# Fitting a nanobody to a lysine-rich surface

A protein surface covered in lysine and arginine offers plenty of charge to pair with, but those side chains are long, flexible and comfortable in water. A binder has to repay the cost of pinning them down and displacing that water. This is the problem posed by our site, a patch of helices and loops on a STAS/SEC14 domain-containing protein from Flavobacteriales.

The target sequence: MVKKLLIFKITKKRFNMIEKLKNLPESVLGFTIHHRITKSDFKKLIMPEVSQGIEKNPKLDFLYVIDNETDTSFSVWFEDAIRKVQNICSWNKTAFITDCEGMIKPVNNFQKFMKGDFKIFKKSEEQEAIAWLQTP

The starting nanobody: QVQLVESGGGLVQAGGSLRLSCAASRSFSTFDEIGWYRQAPGKQRELVADIDDDGDTSYADSVKGRFTIARDNAKNTAYLQMNSLKPEDTAVYYCNAHDVDDEDGDLWGQGTQVTVSS

Modelled complex:
């Protein structure tokens, strides 16, 4: 029996906007972002999961899967959002899985100017992303 | 039933300034995010600036240092101050508001044209 990842509806009003990923290494907290989300959605839906995860494992790494249908407008605010995550975590690895070209510039900026290791992967490279997150 | 109305667009010379306004027909305090988007002919609509209910702002790289977003909940109005305008800023500008309780999605205005001449 093939077990699919569970879909996690975080908000009652915006169906399947953000999914928390299951079946990842215990040190990895992951999300799929299906639709346009706002900075407020990130602060209200993702940040609590990060805070809760740190209580269990203070050395978390992160995986963001960004659906091809996701509006690239989040690239405008996403740097500040990731910075807030980094301010409450130890040094960590963060992987982005997406075919969206609009993510290349933000991820390059993360690598240049923020603490932590950041890397972008294509959707065909899911296993490479997970392997990379497990490297020292 | 709820409407967003943009105003303040127009024709301006490069280097000039404009202030866009977005007025709502009901209280702004129920919106957790307000944003300005723009769309030039033949291009995708892009987020220019946003402000959330905590007052945190974000700006597209192309407008940082030139544009400022603000919200006035008492007046149910959001503003986009646009300074040092460039011909590349020419677009229709749309106000967008997000209400977490709205199952039908975001509210959008009809747009206001901004044209920046050389």
């Amino acid at each position: 029996m093939v077990k699919k990842l569970l879909i996690f509806k975080i908000t009652k009003k915006r169906f399947n906007m953000i999914e928390k990923l299951k079946n990842l290494p215990e040190s990895v907290l992951g999300f799929t972002i299906h639709h346009r989300i706002t900075k407020s959605d990130f602060k209200k839906l993702i940040m609590p999961e990060v805070s809760q995860g740190i209580e269990k494992n203070p050395k978390l790494d992160f995986l963001y899967v960004i659906d091809n249908e996701t509006d690239t407008s989040f690239s405008v605010w996403f740097e500040d959002a990731i910075r807030k995550v980094q301010n409450i975590c130890s040094w960590n690895k963060t992987a982005f899985i997406t075919d969206c070209e609009g993510m290349i510039k933000p991820v390059n900026n993360f690598q240049k100017f923020m603490k932590g290791d950041f890397k972008i992967f294509k959707k065909s490279e899911e296993q490479e992303a997970i392997a990379w997150l497990q490297t020292p | 039933q709820v409407q967003l109305v943009e105003s303040g667009g127009g024709l301006v010379q490069a280097g000039g300034s404009l202030r866009l306004s977005c007025a709502a027909s009901r209280s702004f305090s129920t919106f957790d995010e307000i944003g300005w988007y723009r769309q030039a002919p033949g291009k995708q609509r892009e987020l220019v600036a946003d402000i959330d209910d905590d007052g945190d702002t974000s700006y597209a790289d192309s407008v940082k240092g030139r544009f400022t977003i603000a919200r006035d909940n008492a007046k149910n109005t959001a503003y986009l101050q646009m300074n040092s305008l460039k011909p590349e800023d020419t677009a229709v500008y749309y106000c967008n508001a997000h209400d977490v309780d709205d199952e039908d999605g975001d509210l959008w205005g009809q747009g206001t044209q901004v044209t920046v001449s050389s």

Nothing here has been assayed, and all structures and effects on binding are a model's predictions. Residues are numbered sequentially along each chain, without an antibody numbering scheme. Each variant is built on the best design so far, called the template, and compared with it.

## CDR1 and the end of CDR3

The first variant combines E33R in CDR1 with D106M in CDR3, and it is predicted to bind worse than the starting design. In the template, binder E33 rests against target T38 and hydrogen-bonds to the backbone of target S40, while binder D106 forms a salt bridge with target R36. Removing two acids and adding an arginine plausibly suits this basic surface poorly. The variant cannot be placed reliably on the target, though, so its new contacts are unknown.

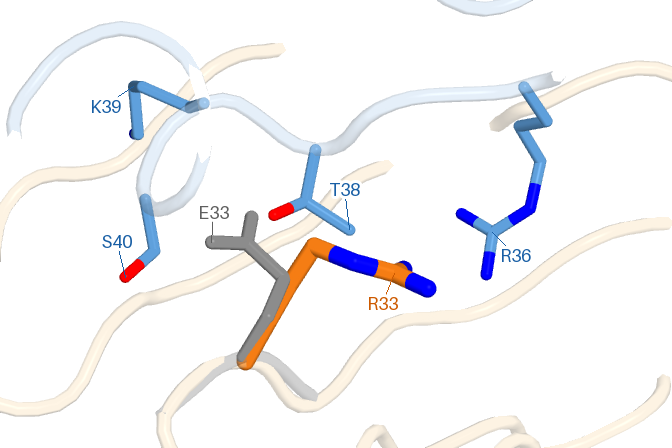
E33R laid onto the template's pose near target R36, T38, K39 and S40, with the old side chain gray, the new one orange and target residues blue. Dashes in these pictures mark polar contacts in a single prediction; the text counts only contacts that most of the models share.

D106L, made alone, also gives a predicted loss. Leucine branches much as aspartate does, but it offers neither charge nor hydrogen-bond acceptors to target R36. The modelled complex is uncertain, leaving the missing salt bridge as the likeliest explanation.

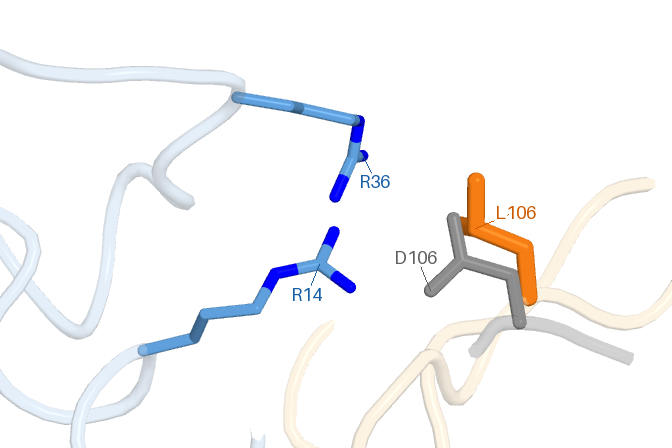
D106L with target R14 and R36.

## Around target K44 and the rim

Pairing D53E in CDR2 with V100E in CDR3 brings a predicted gain. Binder position 53 keeps its salt bridge to target K44 with a side chain one carbon longer. Binder V100 only grazes target K13, whereas E100 lies against target K44 and forms its own salt bridge there, despite sitting near the like charge of target D41. Elsewhere, binder K64 picks up a salt bridge with target E79.

The added charge pairing may explain the gain, but neither mutation can claim it alone. Both are carried into the new template.

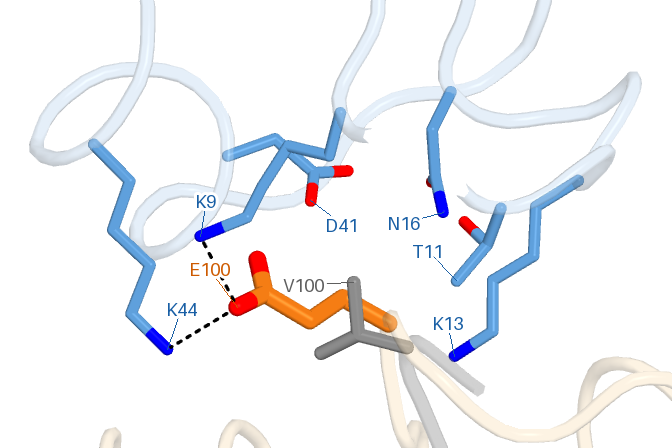
V100E among target residues including K13, D41 and K44.

With Y59R and D102E, predicted affinity decreases. Both binder positions are peripheral: Y59 in CDR2 brushes target V76, and D102 in CDR3 just reaches target K13. Such faint contacts do not explain the loss, and there is no dependable structure of the variant to consult.

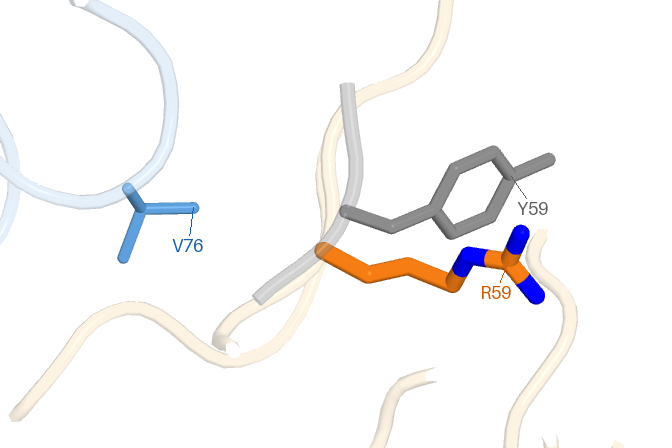
Y59R beside target V76.

A variant carrying D54Y and E100W underperforms in silico. In the template, binder D54 pairs with target K43 and binder E100 with target K44. Aromatic rings can interact favorably with lysine, but no convincing arrangement emerges here. Giving up two salt bridges for two bulky groups is probably a poor trade.

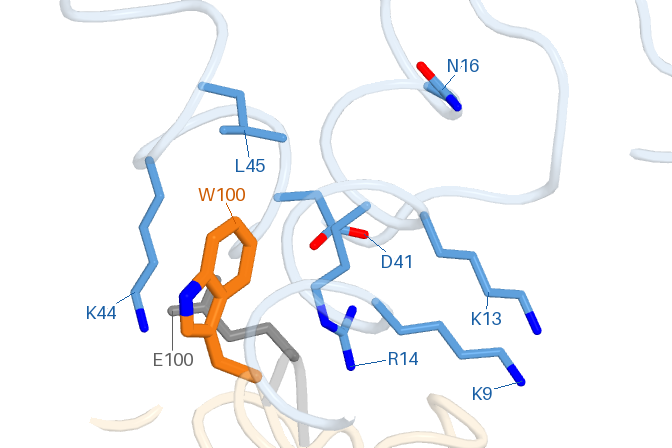
E100W with nearby target residues including R14, D41, K44 and L45.

## CDR3 and target R36

The CDR3 pair D102I and D106T comes out behind in the prediction. Binder D102 has only its glancing contact with target K13 to lose, while D106 holds the salt bridge to target R36. Threonine can hydrogen-bond but carries no charge. The binding geometry is unresolved, although the earlier D106L result makes position 106 the stronger suspect.

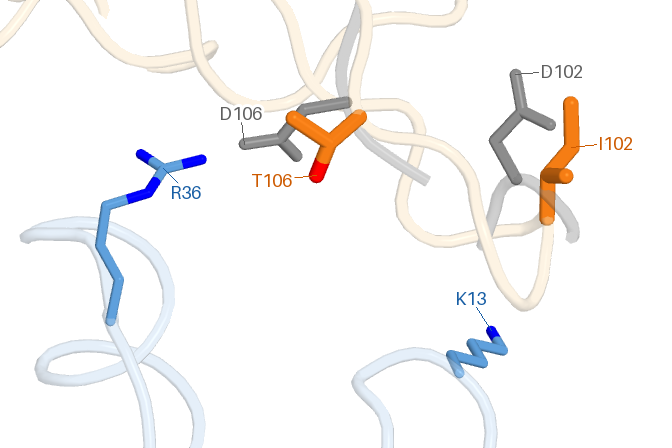
D106T and D102I with target K13 and R36.

D106K on its own produces a large predicted loss. It puts a positive side chain where an acid faced target R36, and the model no longer settles on a binding mode. Turning attraction into repulsion would be expected to cost more than simply removing the charge.

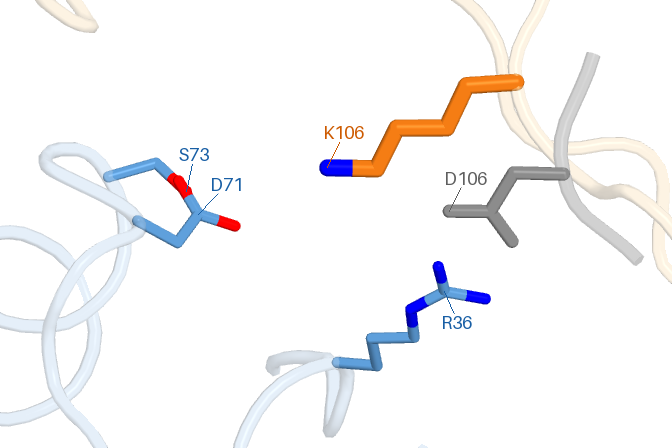
D106K with target R36, D71 and S73.

Combining Y59I with D106N gives a variant predicted to bind far worse. Asparagine keeps roughly the shape of aspartate but cannot form the salt bridge to target R36. Isoleucine replaces a tyrosine that hardly meets target V76 but might support the nanobody's own fold. The two effects cannot be separated, and the variant's contacts are uncertain.

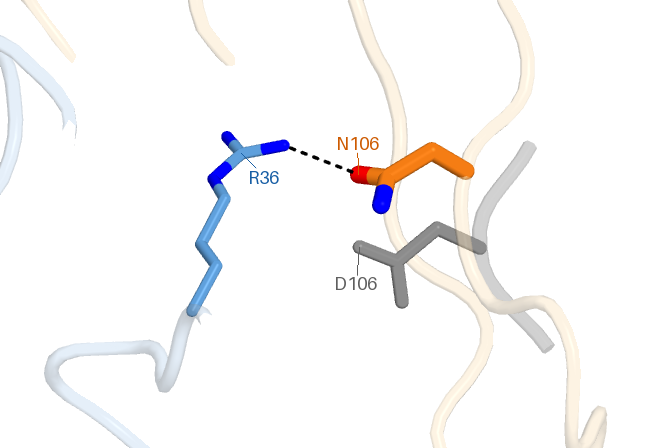
D106N beside target R36.

## The CDR2 edge and the body of CDR3

D56E with D102V leaves predicted affinity about the same. Binder E56 preserves the aspartate's backbone hydrogen bond to target K39 and its salt bridges to target K43 and K84, though it loses some packing against the latter. Binder V102 has no lasting contact. Elsewhere, binder H98 gains a hydrogen bond and packing with target R14, while binder K64 loses target E79. These shifts may cancel, and the template stays.

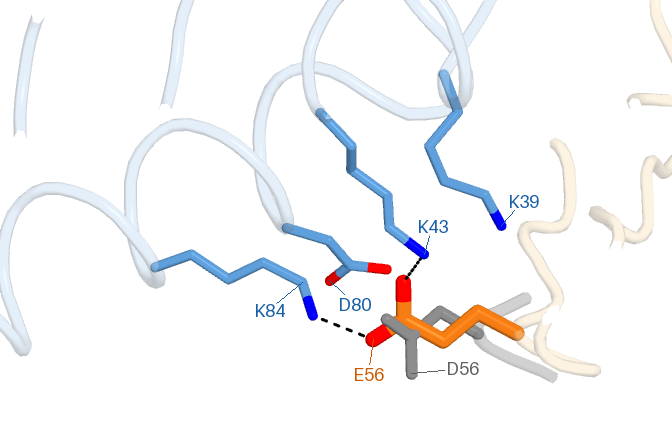
D56E with target K39, K43, D80 and K84.

D101N alone is level with the template in the prediction. Binder D101 has no steady partner in this template, and the asparagine merely skims target I10. A hydrogen bond from binder H98 to target R14 appears without evident benefit. This CDR3 charge seems dispensable, but the mutation is not kept.

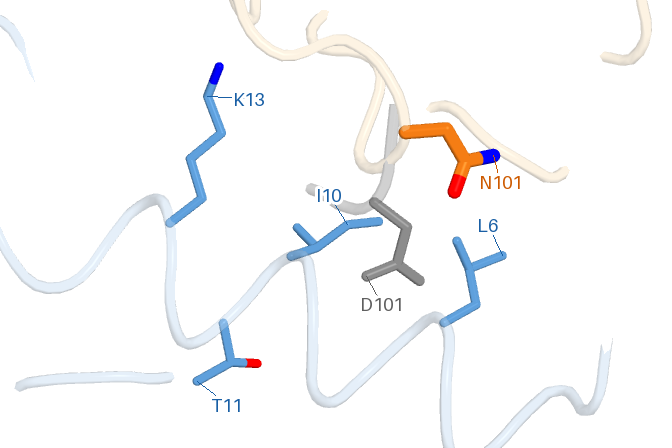
D101N with target L6, I10, T11 and K13.

H98D makes no appreciable difference to predicted binding. The binder's histidine sits against target T38, whereas the aspartate gives up that contact and lies near the negative charge of target D41. The hydrogen bond from binder D32 to target S40 goes too, as does the bridge from binder K64 to target E79. These contacts would suggest a loss, so they do not account for the tie. The template keeps H98.

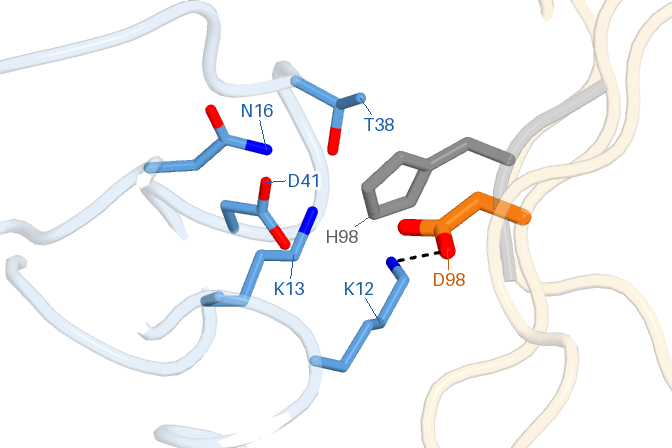
H98D among target residues including K13, T38 and D41.

Next, D56E is paired with E100K, and the prediction is again essentially unchanged. Binder E56 holds on to target K39 and K84 but not K43. Binder K100 forfeits the salt bridge to target K44, making only light contact with that lysine and target R14. New hydrogen bonds from binder E33 to target S40 and from binder H98 to target R14 may compensate. Neither mutation is adopted, but position 100 apparently does not require an acid.

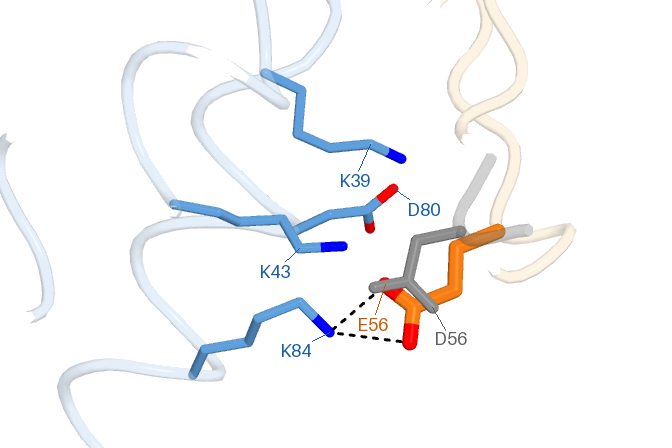
D56E in this variant, with target K39, K43, D80 and K84.

## CDR2 around target K39 and K43

With the single mutation D50N, predicted affinity decreases sharply. Binder D50 forms a salt bridge with target K39, a lysine also held by binder D52, S58 and the backbone of D56. The variant has no trustworthy placement, but because acid and amide are so close in size, charge is the likely cause. A lysine surrounded by protein has less access to water and greater need of a counter-charge.

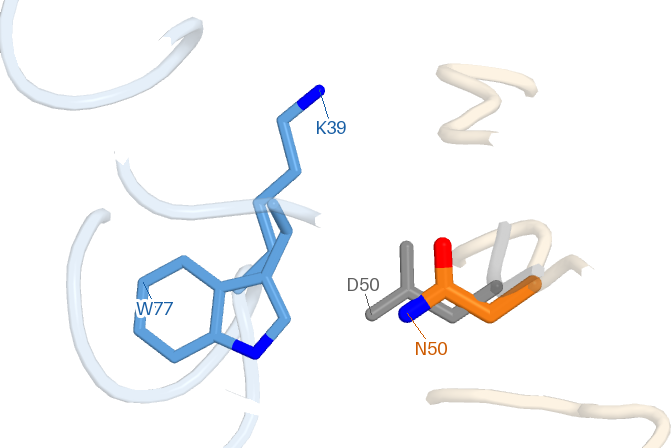
D50N with target K39 and W77.

D50T together with S58H comes out far behind in the prediction. Threonine removes the same counter-charge. Histidine puts a ring in place of a small serine that hydrogen-bonds to target K39 and nestles against target V76 and W77. Where the new side chains would sit is unclear, and losing the acid could be enough to explain the result.

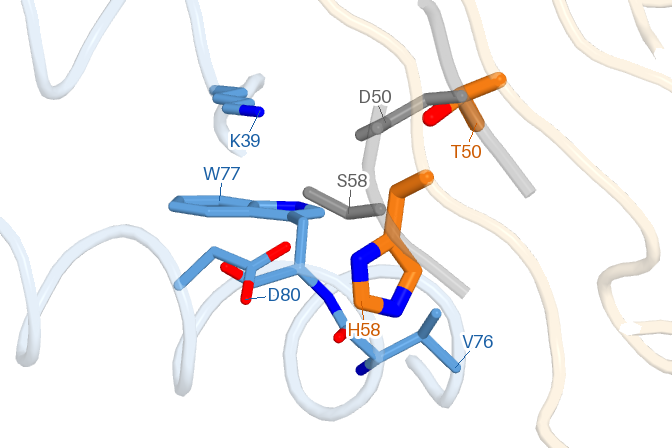
S58H and D50T with target K39, V76, W77 and D80.

The combination of D52W and E100Q underperforms by a wide margin in silico. It removes the salt bridges from binder D52 to target K43 and from binder E100 to target K44, and no well-defined complex results. Since position 100 tolerates lysine in an earlier variant, suspicion falls mainly on the tryptophan, which may crowd the acidic cluster in CDR2.

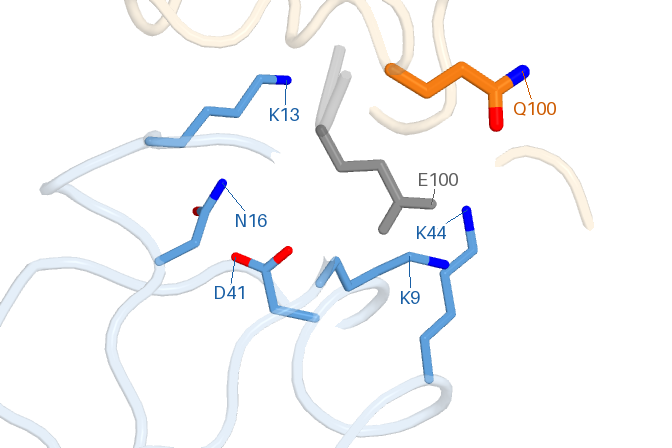
E100Q laid onto the template's pose, with target residues including K13, D41 and K44.

S58I, made alone, is predicted to bind much worse. Isoleucine might seem a natural neighbor for target V76 and W77, but it lacks the hydroxyl that bonds to target K39, and it adds a branch close to the backbone. Without a reliable structure, either the lost bond or the extra bulk could be responsible.

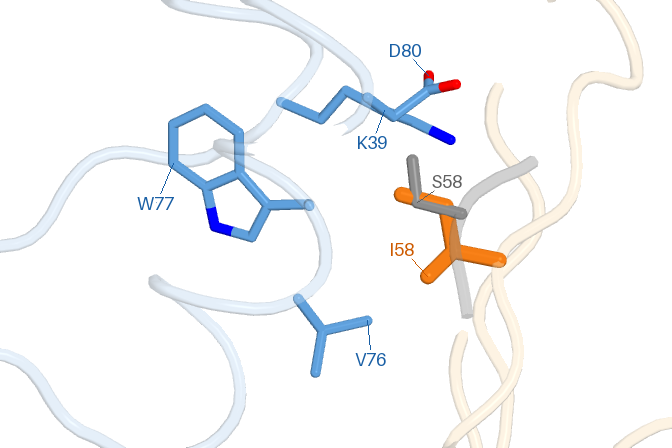
S58I with target K39, V76, W77 and D80.

## CDR3 along target T38 to L45

H98L gives a large predicted gain. The binder's leucine keeps the histidine's contact with target T38 and also lies against target R14. Its neighbors adjust: binder E100 gains packing and a hydrogen bond with target S40, while binder E33 loses its contact with target T38. Binder D32 gives up a hydrogen bond to target S40, but it escapes the like charge of target D41 and settles against target K44.

Leucine probably fits the nonpolar parts of threonine and arginine well, and it is cheaper to remove from water than histidine or aspartate. H98L joins the template.

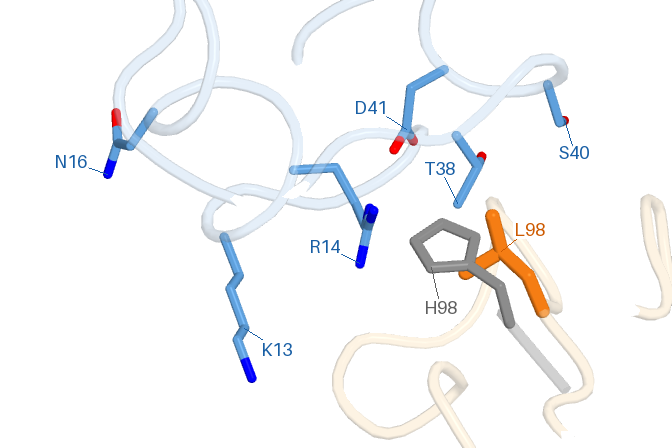
H98L among target residues including R14, T38, S40 and D41.

E100V with D101N outperforms that template in silico, and both mutations are kept. Position 100 returns to its original valine, trading the glutamate's hydrogen bonds for packing against target S40, K44 and L45 and removing a negative charge from beside target D41. Binder N101 has no stable contact, where D101 lightly touched target I10. Binder D32 and E33 gain hydrogen bonds to target S40, while binder S58 and L98 lose their packing against target W77 and R14, respectively.

The earlier neutral result for D101N hints that valine matters more, perhaps because it now sits near binder L98. That test used a different template, however, so the credit stays with the pair.

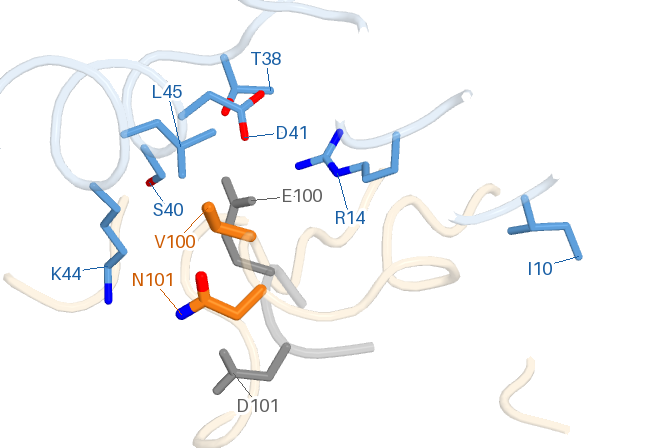
E100V and D101N with target residues including I10, S40, D41, K44 and L45.

## The whole interface

The best design overall carries D53E, H98L and D101N, and it is predicted to bind far better than the start, with a confidently modelled interface.

Its sequence: QVQLVESGGGLVQAGGSLRLSCAASRSFSTFDEIGWYRQAPGKQRELVADIDEDGDTSYADSVKGRFTIARDNAKNTAYLQMNSLKPEDTAVYYCNALDVNDEDGDLWGQGTQVTVSS

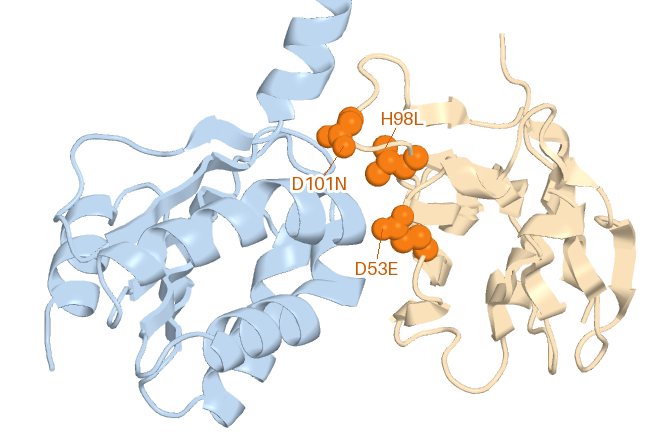
The final complex, with the target pale blue, the binder pale orange and side chains that differ from the start as orange spheres.

The predictions favor a binder with acids placed where they have definite partners. The clearest cases are binder D50 facing target K39 and binder D106 facing target R36, where every variant that removes the acid loses ground. Binder D52 and D54 pair with target K43, and binder E53 with target K44, though these positions are only tested alongside other mutations. Binder position 58 favors a small hydroxyl side chain for target K39, while binder D32 and E33 supply hydrogen bonds to target S40.

Early in CDR3, the predictions favor nonpolar packing: leucine at binder position 98 against target T38 and, less certainly, valine at 100 against target S40, K44 and L45. The binder's charges at 101 and 102 appear optional. The changes to avoid are neutralizing D50, neutralizing or reversing D106, and putting bulky side chains into the CDR2 cluster around target K39 and K43.